Side-chain variation in a minibinder against an Acinetobacter helix-turn-helix protein

The surface that the binder covers is formed by several helices and their adjoining loops, with nonpolar side chains lying among charged and polar ones. It belongs to a helix-turn-helix domain-containing protein from Acinetobacter, of which this sequence may be a single domain. All structures and binding effects described here are inferred by computation, not observed in experiments.

Target sequence: MLDKKFFNTPLGLKHILAYELYVTHGLYQKDIAKFLGCSNNTVANYVKKLNKYKHLNDFKVLIEAKSDQVKDALIQINNSTNFPIS

Starting binder, 70 residues: NLSFEELKEKLRSETVALLDMSPKEQIRQAKKLIPLAKRIGSRDGKTAQIAAIVASLVLNAAEEAEAEAQ

Backbone model:
Amino acid sequence: MLDKKFFNTPLGLKHILAYELYVTHGLYQKDIAKFLGCSNNTVANYVKKLNKYKHLNDFKVLIEAKSDQVKDALIQINNSTNFPIS
Amino acid sequence: NLSFEELKEKLRSETVALLDMSPKEQIRQAKKLIPLAKRIGSRDGKTAQIAAIVASLVLNAAEEAEAEAQ
């Protein structure tokens, strides 16, 4: 059902990033689109596509793993800005 | 157009460019972009936050791909 290899491709990573940034971090789709260099409709379609899989256990596991990696990266960035004078 | 705004655009564009690079190039470039995101994050956390997410995910995927390729 879920093609895990897709999410290691550039397009698959864009889908995961759009989903995480919108769903997890509450960023506006227009800000995500500006960063990624695509249209608002493209971001909305990425989120919509992954939202179709939200009921699948494999998808929940995949998103949980990616969220942990993102959280670790954000903690590292936040700690670096907090320790030295920025 | 201030130098800070130019640096933000460089961070954004080079971070997105990671997605089209080979794994070896992704590792090298992502390691450079994460410190850049750190410096920008002291003044504009949103751009730095997005860049750090992208660079970290690409770095992890590239390192995994290099381990598989031997």

Each mutant is made from and compared with the parent, meaning the best design so far, and its edits are carried forward only if it ranks higher.

The mutant Leu19Glu/Ala51Val ranks far lower than the starting design. In the parent, Leu19 on binder helix 1 lies against target Lys14, and Ala51 on helix 3 against target Phe35. The mutant cannot be placed reliably on the target, and the effects of added charge and added bulk cannot be separated.

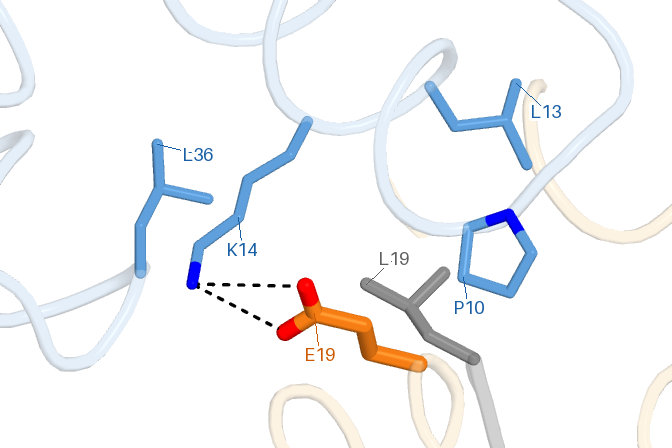
Leu19Glu with target Pro10, Leu13, Lys14 and Leu36, showing the old side chain in gray, the new one in orange and target residues in blue. These views use one predicted model apiece and draw its polar contacts as dashes; some don't hold up in repeat predictions, and the text doesn't count them.

With Leu19Lys/Ile50Val, predicted affinity falls sharply. Ile50, on helix 3, ordinarily meets target Leu21, Leu27 and Phe35. Shortening it may loosen that packing, and lysine may be a poor substitute for the nonpolar Leu19, but no dependable model of the complex supports either explanation.

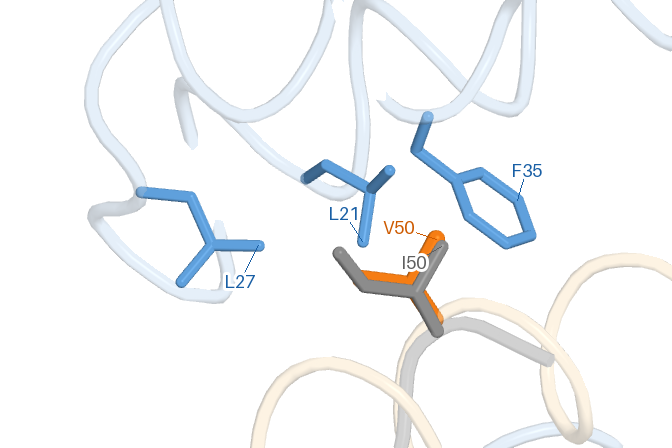
Ile50Val with target Leu21, Leu27 and Phe35.

Ala51Tyr reduces predicted binding. The mutant's position on the target is uncertain, but since the alanine methyl already touches target Phe35, there is probably too little room for an aromatic ring.

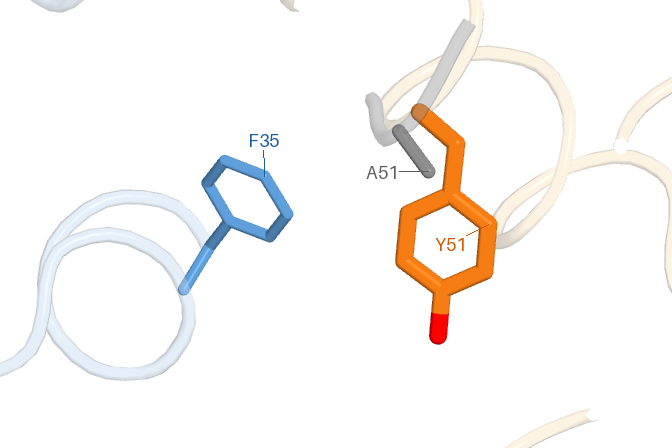
Ala51Tyr beside target Phe35.

Predicted binding is essentially unchanged by Gln49Leu, on helix 3. Glutamine grazes target His25 and Leu74, while leucine grazes target Leu27, so neither engages firmly. A new contact between binder Thr47 and target Phe35 brings no evident benefit.

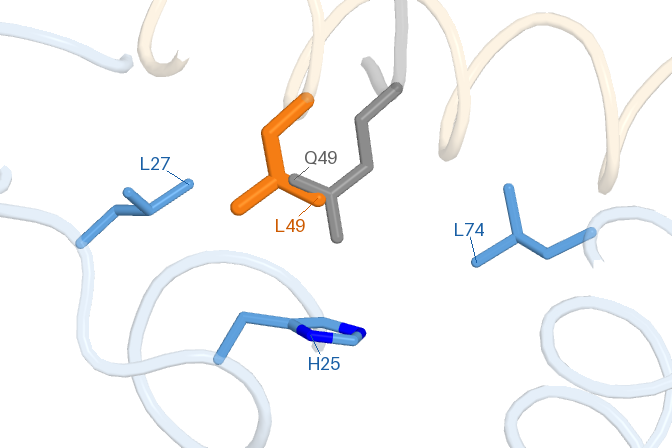
Gln49Leu with target His25, Leu27 and Leu74.

Leu57Met, further along helix 3, ranks about level with the parent. Both side chains reach target Leu17 and Lys66, but methionine exchanges target Val70 for Ile16 and Glu20, apparently an even trade between nonpolar residues of similar size.

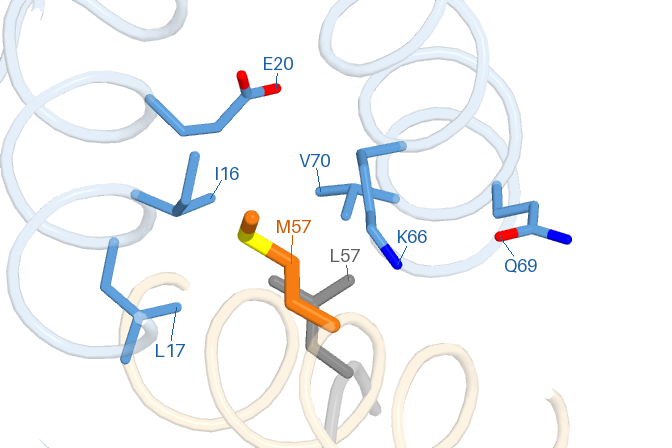
Leu57Met with target Ile16, Leu17, Glu20, Lys66 and Val70.

Under Ile53Glu, predicted affinity falls. This helix 3 isoleucine sits among target Leu21, His25, Val70 and Leu74. Glutamate forms a hydrogen bond to the histidine but loses target Leu74 and brings its negative charge near target Glu20. Repulsion and the nonpolar surroundings probably outweigh the new bond.

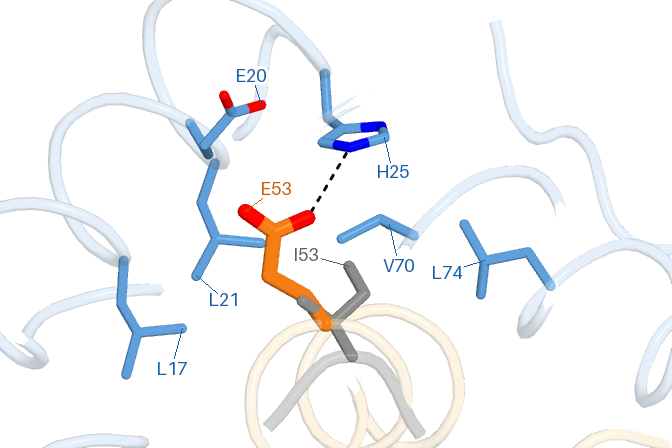
Ile53Glu with target Glu20, Leu21, His25, Val70 and Leu74.

Gln49Lys greatly improves predicted binding, and this mutant becomes the parent. Lysine rests against target His25 and Leu74, which glutamine only brushes. Its long hydrocarbon stem plausibly supplies the packing while its charged tip stays in water.

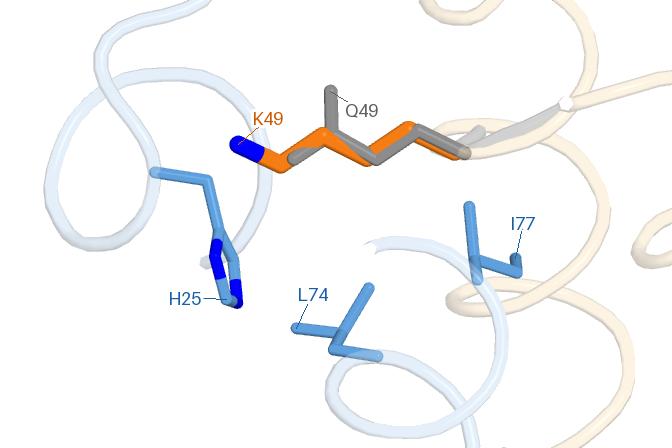
Gln49Lys with target His25, Leu74 and Ile77.

Lys49His ranks far lower. Histidine keeps the contact with target Leu74 but loses target His25, suggesting that a shorter, stiffer side chain cannot span both. Lys49 is retained.

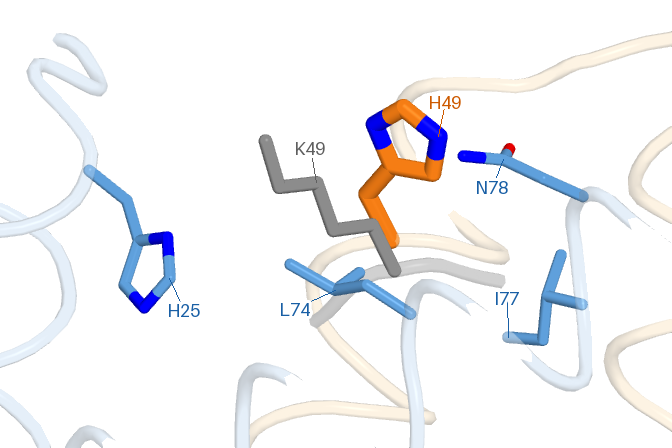
Lys49His with target His25, Leu74, Ile77 and Asn78.

For Ser42Phe/Asn60Ser, predicted binding is reduced. Ser42, on helix 2, has no lasting contact with the target, and phenylalanine only skims target Asn82. On helix 3, serine preserves Asn60's contact with target Gln69 and adds a hydrogen bond to it. Binder Val16, however, parts from target Leu36, a possible cost that cannot be assigned to either edit.

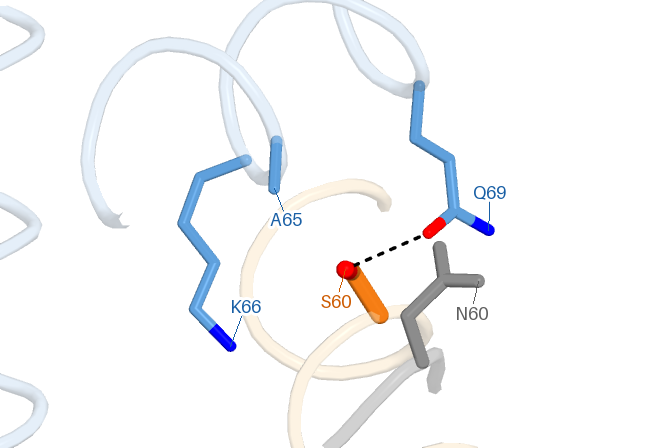
Asn60Ser with target Ala65, Lys66 and Gln69.

At the same positions, Ser42Pro/Asn60Gln ranks lower. Proline reaches target Ser80, and glutamine touches target Lys66 as well as Gln69, so the contacts do not explain the decline. Proline might strain the backbone, but its effect is not isolated.

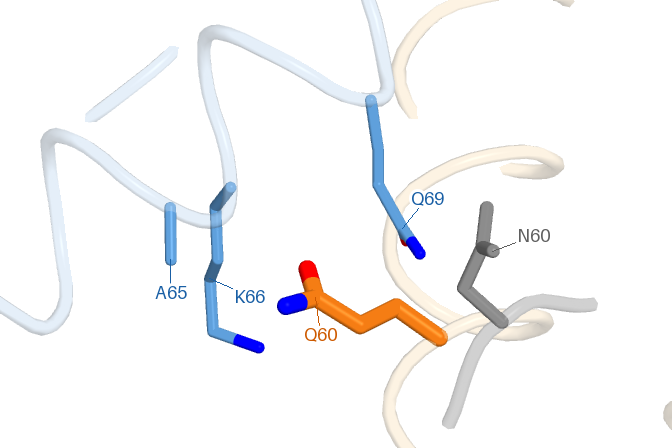
Asn60Gln with target Ala65, Lys66 and Gln69.

Arg43Gly, on helix 2, makes predicted affinity fall steeply. Neither residue consistently touches the target. Elsewhere, binder Val16 loses target Leu36 and binder Asn60 gains a hydrogen bond to target Gln69. The effect is probably indirect, perhaps because flexible glycine destabilizes the helix.

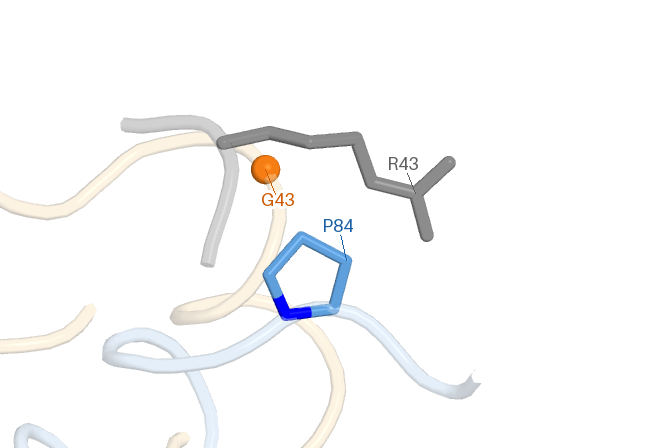
Arg43Gly with target Pro84.

Lys38Arg leaves predicted binding about the same. Arginine preserves this helix 2 residue's positive charge and its contact with target Ile77. Lysine's hydrogen bond to target Gln76 disappears, seemingly at little cost.

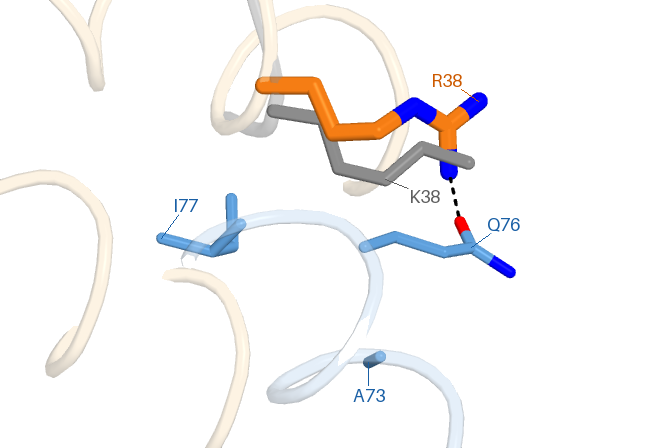
Lys38Arg with target Ala73, Gln76 and Ile77.

With Gly41Ala, predicted affinity rises, and the edit joins Lys49 in the parent. Glycine makes no persistent target contact, whereas alanine lightly brushes target Ile77, Ser80 and Thr81. Binder Glu64 also gains a hydrogen bond to target Gln69. Alanine's preference for helices may matter too, by steadying helix 2.

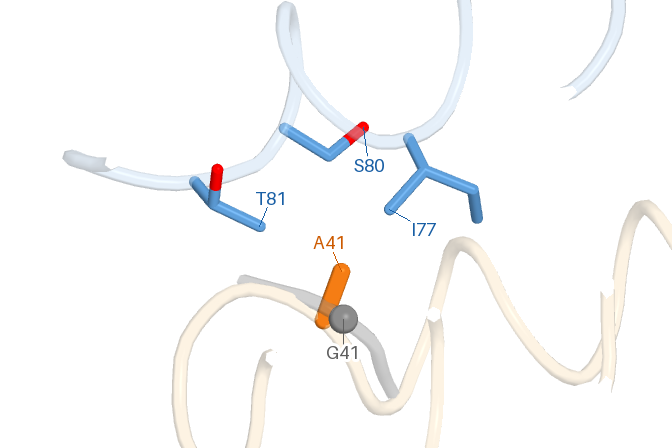
Gly41Ala with target Ile77, Ser80 and Thr81.

Ala61Glu, on helix 3, strongly reduces predicted binding. Alanine just reaches target Leu13, while glutamate forms a salt bridge with target Lys66. Among other shifts, binder Leu57 loses its contact with target Glu20, but the contacts do not readily explain so large a drop.

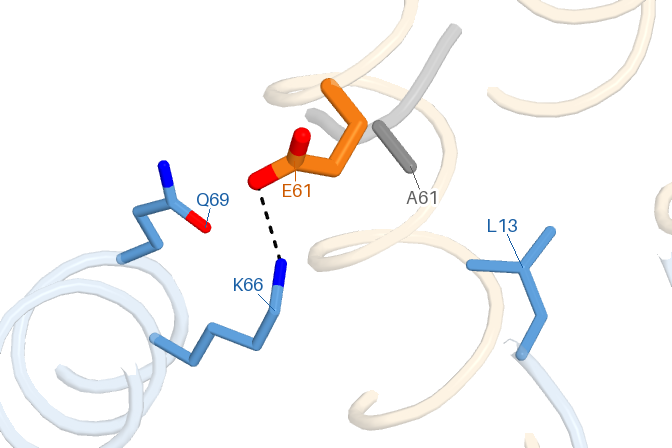
Ala61Glu with target Leu13, Lys66 and Gln69.

The helix 1 mutant Arg12Leu/Leu19Phe ranks higher, and both edits pass into the parent. Leucine gives up arginine's hydrogen bond to the backbone of target Phe35, but still lies against that residue and adds target Lys34. Phenylalanine meets target Lys14, Leu17 and Leu36, where Leu19 meets target Leu13 and Lys14. Broader nonpolar packing may compensate for the lost bond and for a lost salt bridge between binder Lys46 and target Asp31, although neither edit can be credited alone.

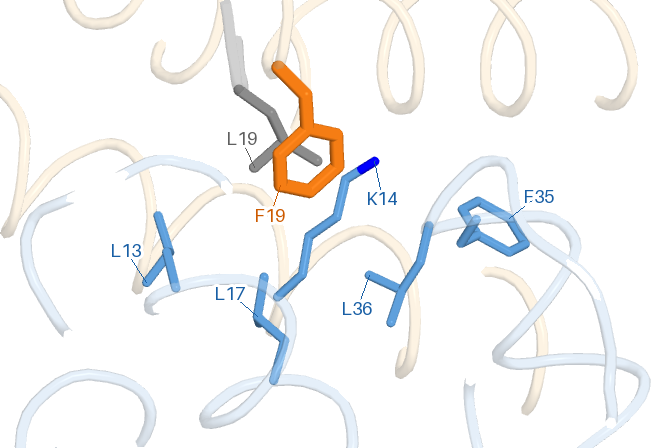
Leu19Phe with target Leu13, Lys14, Leu17, Phe35 and Leu36.

With Ala61Phe, predicted affinity falls. The ring goes well beyond alanine's faint contact, reaching target Phe7, Leu13, Ile16 and Lys66. Yet binder Ala48 loses target Ile77 and binder Leu57 loses target Gln69, so the bulk may shift how helix 3 sits.

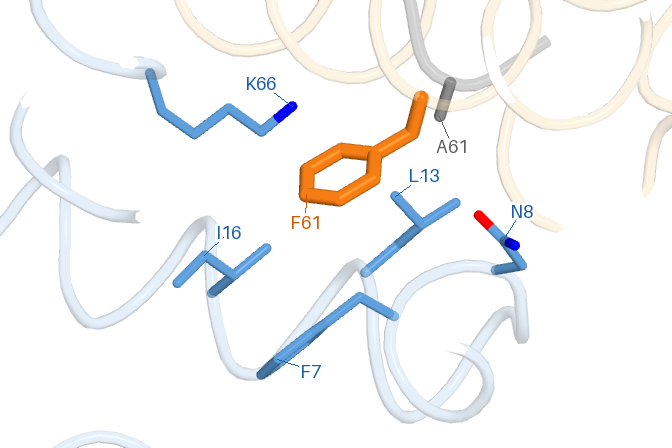
Ala61Phe with target Phe7, Leu13, Ile16 and Lys66.

Ala51Gly/Ala61Glu leaves predicted binding roughly unchanged, and the parent stands. Glycine retains only a trace of alanine's contact with target Phe35, while glutamate lies against target Leu13 and forms a salt bridge with target Lys66. The earlier penalty of Ala61Glu thus seems to depend on context, and either Gly51 or the intervening helix 1 edits could account for the difference.

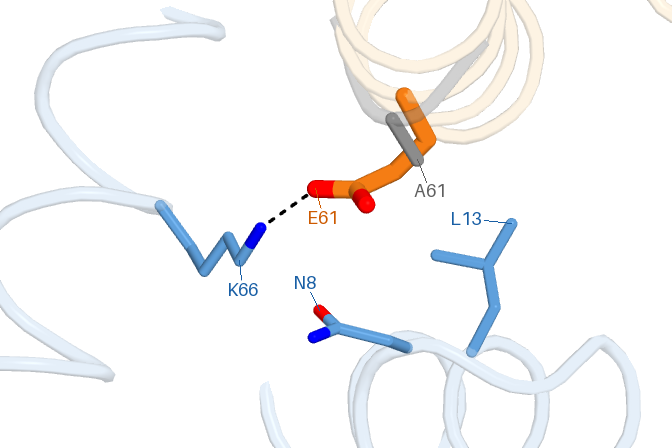
Ala61Glu with target Asn8, Leu13 and Lys66.

The best design overall carries Arg12Leu/Leu19Phe/Gly41Ala/Gln49Lys. It ranks far higher than the start, and its interface is predicted with confidence.

Its sequence: NLSFEELKEKLLSETVALFDMSPKEQIRQAKKLIPLAKRIASRDGKTAKIAAIVASLVLNAAEEAEAEAQ

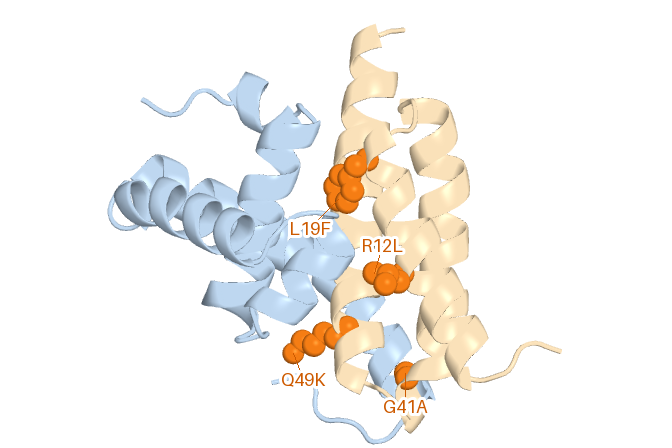
The whole final complex, with the target pale blue, the binder pale orange and side chains that differ from the start as orange spheres.

Against this target, the predictions favor a largely nonpolar interface carried by binder helices 1 and 3. On helix 3, Ile50, Ile53, Val54 and Leu57 together cover target Leu17, Leu21, Leu27, Val70 and Leu74, with methionine tolerated at binder position 57. Binder Leu12, Thr15, Val16, Thr47, Ile50 and Ala51 surround target Phe35. Lysine is the best residue tried at binder position 49, where it spans target His25 and Leu74. The predictions also prefer the binder's Leu12 and Phe19 as a pair, alanine over glycine at 41, and small side chains at 51 and 61.

They disfavor glutamate at binder position 53, aromatic rings at 51 or 61, histidine at 49 and glycine at 43. Charge at 19 and replacements at 42 and 60 are suspect, though tested only in paired edits, and glutamate at 61 is tolerated in just one of two settings. An added hydrogen bond or salt bridge does not by itself ensure better predicted binding on this surface.